# Fitting an antibody to an HNH domain protein

The surface this antibody covers is a largely hydrophobic loop, flanked by helices bearing acidic residues and by an arginine-bearing stretch. It belongs to an HNH domain-containing protein from Corynebacterium.

Target: MGRRKKMPVEVARVVGDRAAGRCEAMVFPVCTGGAEQLHHRKYRSRGGEHTVTNLVFICKACHDWAHAHPKESAEIGLSVHTWQEPGEVPVAYRGRPAVLDDAGGVTYSIMEG

Starting antibody Fv: VH: QITLKESGPTLVKPTQTLTLTCTFSGFSLSTINVNVSWIRQPPGKALEWLASIYWFGRTANNPSLKSRLTVTKDTSKNQVVLTMTNMDPVDTATYYCARMAMDPDTFEITAVWGQGTLVTVSS VL: DIQMTQSPSSLSTSVGDRVTITCRASQGINKNVAWYQQKPGKAPKLLIYAASNLASGVASRFSGSGSGTDFTFTISSLQPEDVATYFCQQHYNQHLTFGQGTKLEIK

Co-folded model of the target and the binder:
Amino acid sequence: MGRRKKMPVEVARVVGDRAAGRCEAMVFPVCTGGAEQLHHRKYRSRGGEHTVTNLVFICKACHDWAHAHPKESAEIGLSVHTWQEPGEVPVAYRGRPAVLDDAGGVTYSIMEG
Amino acid sequence: QITLKESGPTLVKPTQTLTLTCTFSGFSLSTINVNVSWIRQPPGKALEWLASIYWFGRTANNPSLKSRLTVTKDTSKNQVVLTMTNMDPVDTATYYCARMAMDPDTFEITAVWGQGTLVTVSS
Amino acid sequence: DIQMTQSPSSLSTSVGDRVTITCRASQGINKNVAWYQQKPGKAPKLLIYAASNLASGVASRFSGSGSGTDFTFTISSLQPEDVATYFCQQHYNQHLTFGQGTKLEIK
Repeated sequence: MGRRKKMPVEVARVVGDRAAGRCEAMVFPVCTGGAEQLHHRKYRSRGGEHTVTNLVFICKACHDWAHAHPKESAEIGLSVHTWQEPGEVPVAYRGRPAVLDDAGGVTYSIMEG
Repeated sequence: QITLKESGPTLVKPTQTLTLTCTFSGFSLSTINVNVSWIRQPPGKALEWLASIYWFGRTANNPSLKSRLTVTKDTSKNQVVLTMTNMDPVDTATYYCARMAMDPDTFEITAVWGQGTLVTVSS
Repeated sequence: DIQMTQSPSSLSTSVGDRVTITCRASQGINKNVAWYQQKPGKAPKLLIYAASNLASGVASRFSGSGSGTDFTFTISSLQPEDVATYFCQQHYNQHLTFGQGTKLEIK
């Protein structure tokens, strides 16, 4: 059966506009800079949805890193657990902790040194 | 102007613990997408990465050195400290600290190195 | 750990010549290779990152290319001031492995 939901055009547009062509993860030192792949923070296999808060547009290197480092990805919010809401879990957004909203907004936290 | 300078003992006896301090100015470790890395180079040999500390407190250590390495930071003193236990004559090298950073707007990578400090391990 | 195998280990050539140095990674690392220049008694200097991006202030005769496992560093026309040892470094993960180096000399 066709169980996969199609990426909503409006969600892809908002995420694309938020990224503005540049990697949203910026995992240092691996990042190569370009927005190349849509990454679900809550994985589809864990019930992740096509939502603006669950998606980050990232380079292939950051995407590969996130999948290869599940513990570290969860610590920086590039992956989220099944019981978490992506819009409530901070992500290291271009190196800064931030919370994403459904309108394409990014709210930064004060970083601890 | 970003600067880094390594300091610590230049002579260490085998089995002793080496403590090196990287004192820096012109940037903060709370700055986005910055690390400070420790890299060593035995005389006439290749560069070897030892450890790094990142802006949100994460560290990465060279697994070939196992638990010999600890990297900590003291943001009030603008310092990063490397501790390396059980020194051996094969650990004789020039030790560098380096700042590597990616600009969050341009995504340009920069690297600024200290001058290095030679540490000799001998009886 | 990702091993970086650099070739050749040394190279002697003439001013004005094209210089080519290669690195091979032990696994696919996308474009995550940096190239450094180190002159005797000095700290390394970053020349290239992400395989092909020239670092700020670096002369345009330096270039890099490659993807996956095979990477090339090129000096289009060797200058006297380019006498140095050159290192590749992977930055595909947070374990910043270096190649063994290539010592470049002028005949």

The structures and binding effects here, however plausible, are computed rather than measured. H: and L: mark the antibody's heavy and light chains, target residues have no prefix, and numbering runs sequentially along each chain. Each step compares one mutation with the current lead, the best design so far.

## 1. H:F107Y

In CDR-H3, H:Phe107 lies against Arg22, Cys23, Met26, Gly33 and Arg94. Does H:F107Y weaken the interaction?

Prediction: No, it tightens, and the mutation stays.

Tyrosine keeps that packing, reaches Cys31, and hydrogen-bonds to Arg94 and the Cys23 backbone. Its hydroxyl probably anchors a ring that already fits.

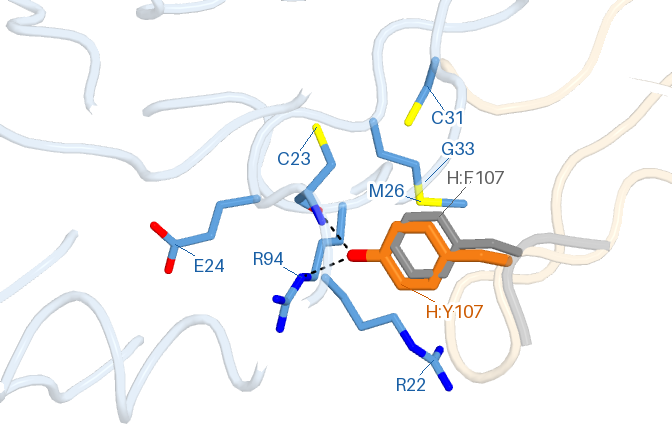
H:F107Y, old side chain gray and new orange, with target residues including Cys23 and Arg94 in blue. Here and below, any dashes link polar atoms that lie close in one sampled model; the description keeps to bonds found in a majority of the models.

## 2. H:A60Y

H:Ala60 in CDR-H2 makes no lasting target contact. Should H:A60Y go into affinity maturation?

Prediction: Yes; it seems to boost binding and joins the current lead.

Tyrosine packs against Glu72 and hydrogen-bonds to it, apparently spanning a gap that alanine cannot. Shifts in other contacts may also contribute.

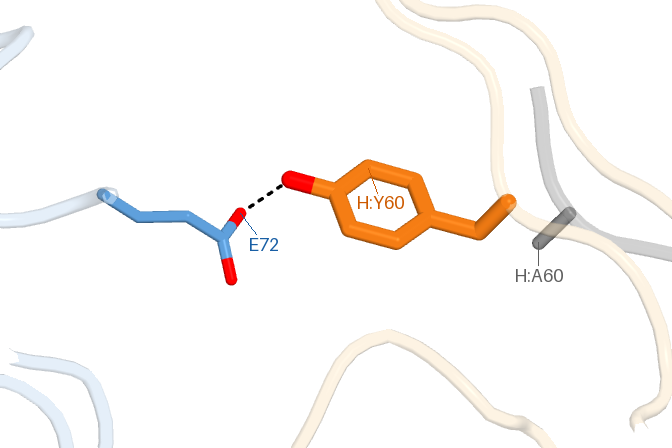
H:A60Y beside target Glu72.

## 3. L:H91M

L:His91 in CDR-L3 rests on Pro29 and hydrogen-bonds to its backbone. Briefly: what does L:H91M do to binding?

Prediction: Impairs it, so histidine stays.

Methionine still touches Pro29 but cannot donate the hydrogen bond, which likely explains the cost.

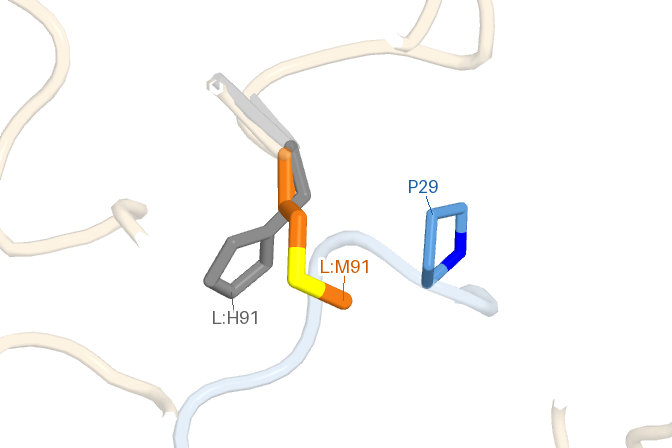
L:H91M beside target Pro29.

## 4. L:Q94G

Also in CDR-L3, L:Gln94 contacts Pro29 and Trp65, hydrogen-bonding to the latter. Is L:Q94G an upgrade?

Prediction: No, a large downgrade.

The complex cannot be modelled reliably, so its contacts are unknown. Removing the side chain and loosening the loop are both possible causes.

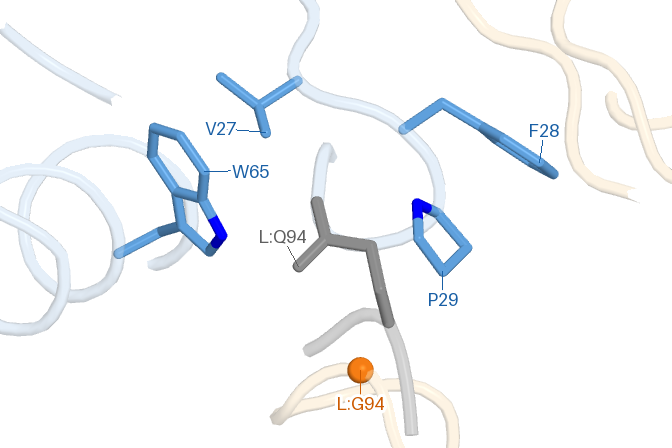
L:Q94G with target Phe28, Pro29 and Trp65.

## 5. L:N32V

L:Asn32 in CDR-L1 hydrogen-bonds to the Val30 backbone. In what direction, if any, would L:N32V move binding?

Prediction: Sharply downward.

Valine packs against Val30 without that bond, and packing elsewhere on Asp64 and Glu72 disappears. Hydrophobic contact seems a poor substitute where the backbone offers a polar partner.

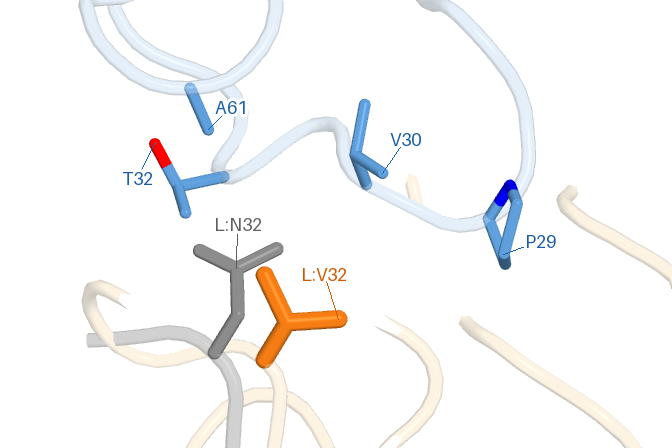
L:N32V with target Pro29, Val30 and Thr32.

## 6. H:Y107L

H:Tyr107 nestles among Arg22, Cys23, Met26, Cys31 and Gly33, hydrogen-bonding to Arg94 and the Cys23 backbone. Does H:Y107L make the antibody stick better?

Prediction: No, it makes binding much worse.

Leucine retains only Met26 and Gly33. Lacking the ring and hydroxyl, it probably underfills the site and leaves polar groups unpaired.

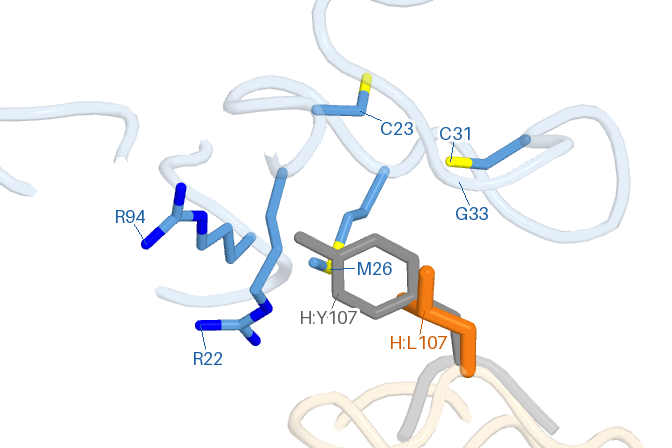
H:Y107L with target Cys23, Met26, Gly33 and Arg94.

## 7. H:M102N

H:Met102 in CDR-H3 lies across Met26, Phe28 and Cys31. Does H:M102N weaken the interaction?

Prediction: Yes, severely.

Asparagine reaches only Met26. A short polar amide appears ill suited to this greasy patch, and new CDR-H2 contacts do not compensate.

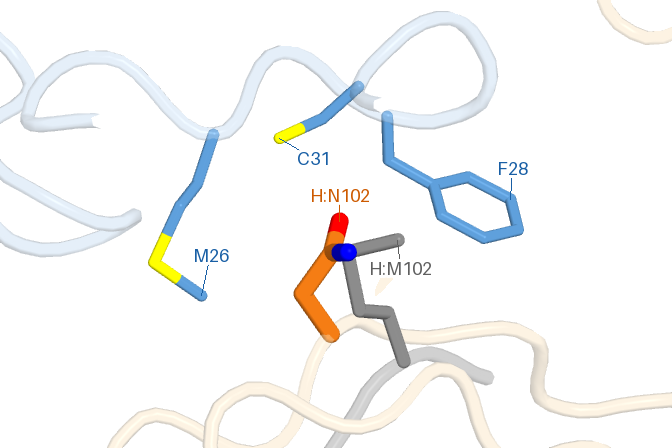
H:M102N with target Met26, Phe28 and Cys31.

## 8. H:F56N

In the current lead, H:Phe56 of CDR-H2 has no consistent target partner. Should H:F56N go into affinity maturation?

Prediction: Yes; it seems to strengthen binding and is carried forward.

Asparagine has no partner either, so direct contacts do not explain this. The effect may be indirect: H:Asn33 now meets Met26, H:Arg58 packs against Glu75, and L:Gln94 regains a hydrogen bond to the Phe28 backbone.

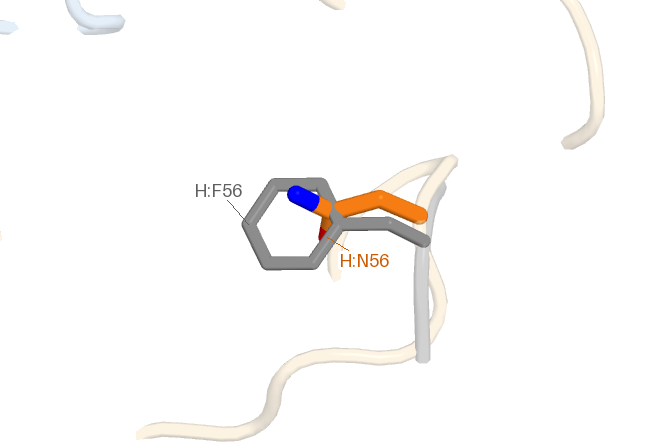
H:F56N, with no target residue close enough to draw.

## 9. H:W55H

Next door, H:Trp55 leans on Gly95. Briefly: H:W55H and binding?

Prediction: No appreciable effect, so tryptophan stays.

Histidine only grazes Gly95, suggesting that the larger ring's contact contributes little.

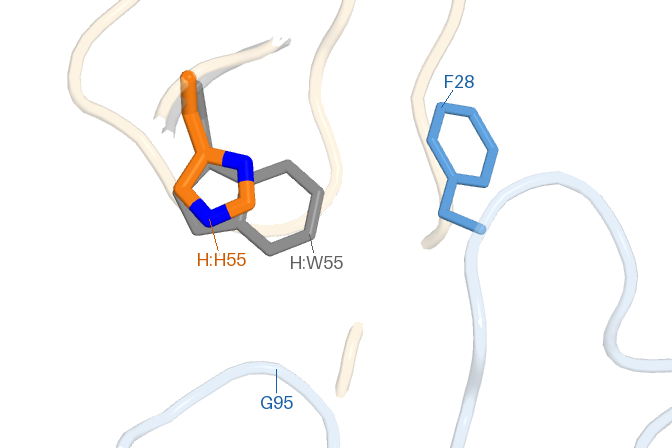
H:W55H with target Phe28 and Gly95.

## 10. H:I32Q

H:Ile32 in CDR-H1 sits against Arg96. Is H:I32Q an upgrade?

Prediction: No, a downgrade.

Glutamine still touches Arg96, but CDR-H2 loses packing on Pro29 and Glu75. Isoleucine may better suit the arginine's hydrocarbon stem.

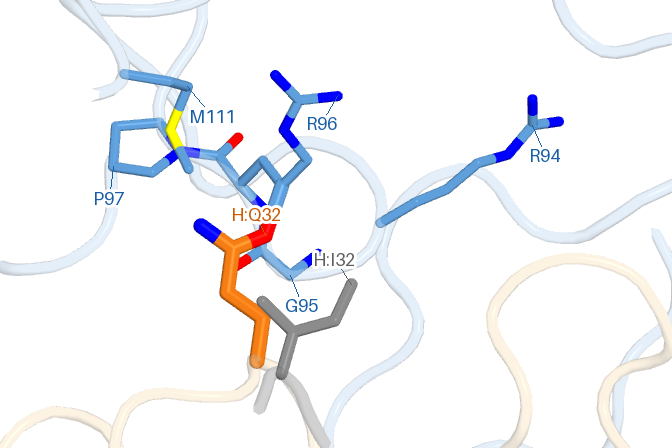
H:I32Q with target Gly95, Arg96 and Pro97.

## 11. L:N30L

L:Asn30 in CDR-L1 just brushes Thr32, Lys60 and Ala61. Which way, if any, would L:N30L move binding?

Prediction: It stays about level, and the current lead stands.

Leucine settles against helical Lys60 and Ala61, while H:Asn33 loses Met26. These changes may cancel, or simply matter little.

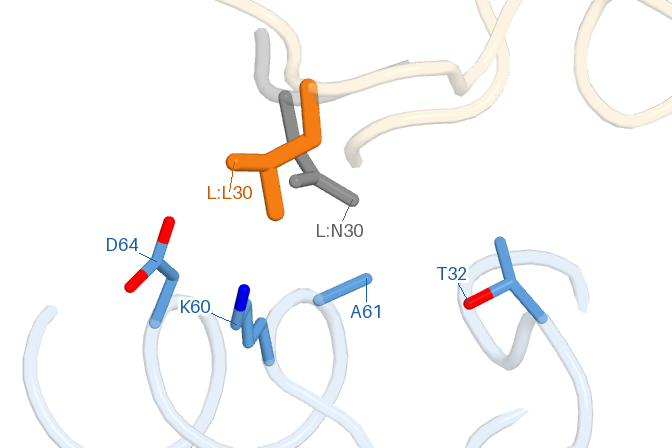
L:N30L with target Thr32, Lys60 and Ala61.

## 12. H:N33R

H:Asn33 in CDR-H1 touches Met26. Does H:N33R help the antibody hold on?

Prediction: No, binding gets worse.

Arginine instead packs against Arg96, forms a salt bridge with Glu112 and hydrogen-bonds to the Gly95 backbone. However, H:Ile32, H:Tyr54 and H:Trp55 all lose contacts. The long side chain seems to disrupt more than it adds.

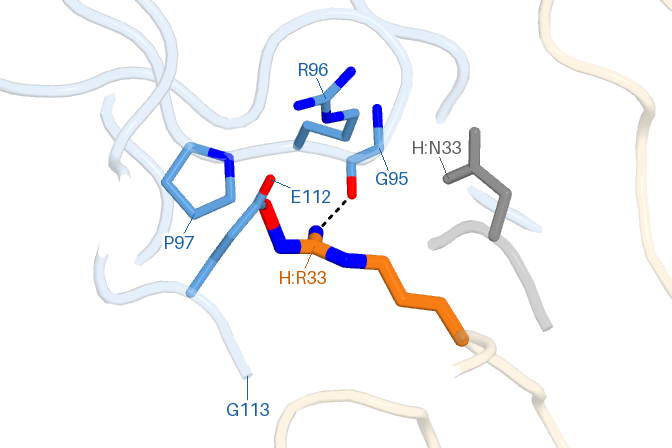
H:N33R near target Gly95, Arg96 and Glu112, with the old binder overlaid on the new pose.

## 13. H:N35K

H:Asn35, also in CDR-H1, abuts Phe28. Does H:N35K weaken the interaction?

Prediction: Yes, it does.

Lysine still meets Phe28, but H:Met100 no longer does, and packing on Met26 and Cys23 thins. Extra length and charge probably disturb this hydrophobic cluster.

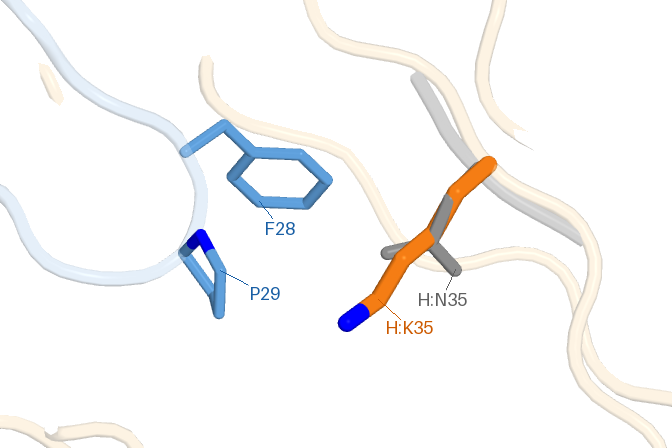
H:N35K with target Phe28 and Pro29.

## 14. L:Q94Y

L:Gln94 now contacts Pro29 and Trp65 and hydrogen-bonds to Trp65 and the Phe28 backbone. Should L:Q94Y go into affinity maturation?

Prediction: No; it seems to undermine binding.

Tyrosine keeps the Pro29 and Trp65 interactions but trades the backbone bond for one to Glu72, against which H:Tyr60 stops packing. Glutamine's slimmer amide may fit better here.

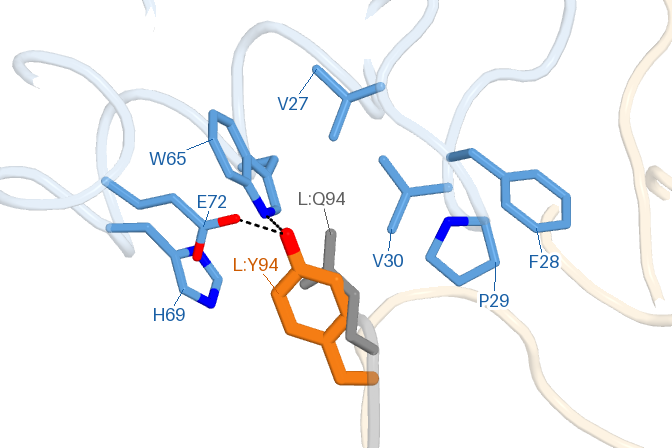
L:Q94Y with target Phe28, Pro29, Trp65 and Glu72.

## 15. L:A50T

L:Ala50 in CDR-L2 scarcely reaches Thr32. Briefly: what does L:A50T do to binding?

Prediction: Essentially nothing, so alanine stays.

Threonine makes fuller contact with Thr32, while H:Arg58 loses its packing on Glu75. This edge appears to offer little net gain.

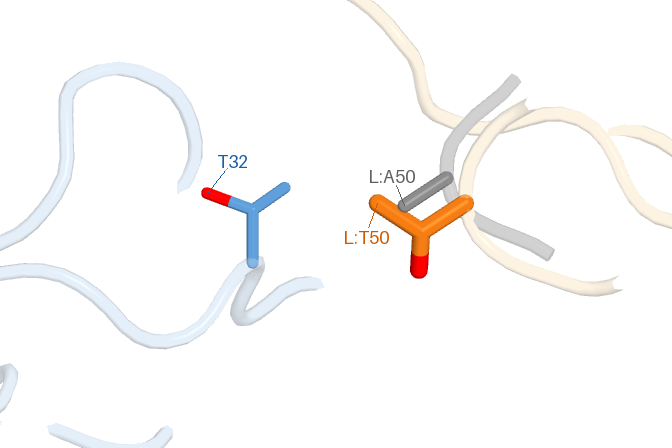
L:A50T beside target Thr32.

## 16. L:Q94W

L:Gln94 still links Pro29 and the Phe28 backbone with Trp65. Is L:Q94W an upgrade?

Prediction: No, a steep downgrade.

Tryptophan finds no stable contact, and L:His91 loses its packing on Pro29. Taken with glycine and tyrosine, this suggests a position that needs polar reach without bulk.

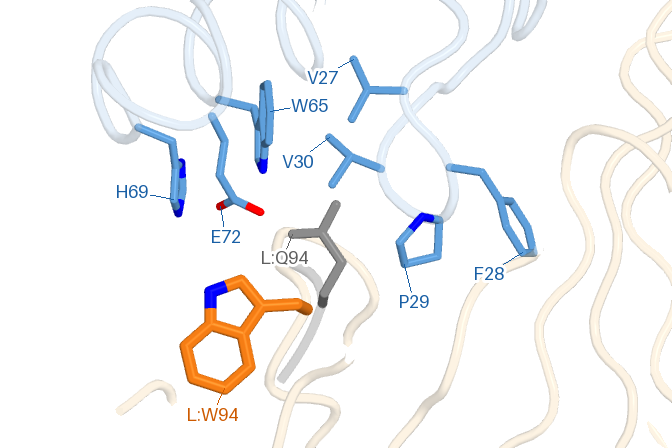
L:Q94W with target Phe28, Pro29 and Trp65.

## What this target wants

The best design in the series combines H:F107Y, H:A60Y and H:F56N. Its interface is confidently modelled, and it is predicted to bind far better than the start.

Final sequence: VH: QITLKESGPTLVKPTQTLTLTCTFSGFSLSTINVNVSWIRQPPGKALEWLASIYWNGRTYNNPSLKSRLTVTKDTSKNQVVLTMTNMDPVDTATYYCARMAMDPDTYEITAVWGQGTLVTVSS VL: DIQMTQSPSSLSTSVGDRVTITCRASQGINKNVAWYQQKPGKAPKLLIYAASNLASGVASRFSGSGSGTDFTFTISSLQPEDVATYFCQQHYNQHLTFGQGTKLEIK

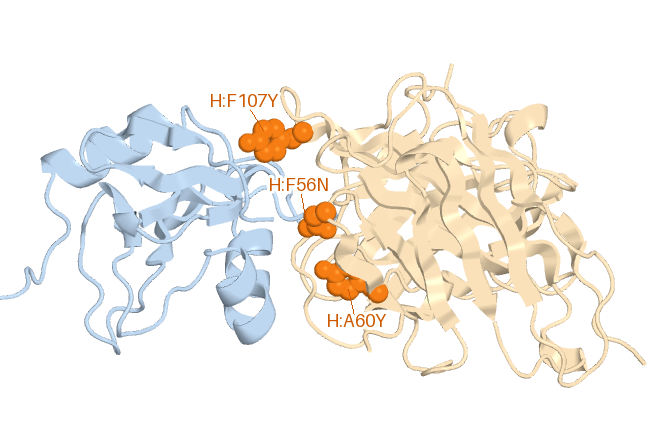
The final complex, target pale blue and antibody pale orange, with side chains that differ from the start as orange spheres.

The predictions favor hydrophobic cover for the side chains of the Arg22–Gly33 loop and polar partners for its backbone. On the heavy chain, that means a long nonpolar residue at H:102, a compact one at H:35, and tyrosine's ring and hydroxyl at H:107. On the light chain, L:Asn32, L:His91 and L:Gln94 supply the backbone hydrogen bonds. Beyond the loop, the predictions favor tyrosine at H:60 to reach Glu72 and hydrophobic isoleucine at H:32 against Arg96. Asparagine is preferred to phenylalanine at H:56, for unclear reasons.

They argue against replacing backbone partners with hydrophobic residues, placing glycine or large rings at L:94, and putting long, positively charged side chains at H:33 or H:35. The mutations tried at H:55, L:30 and L:50 leave predicted binding about level, so an extra contact alone is no reason to expect a better binder.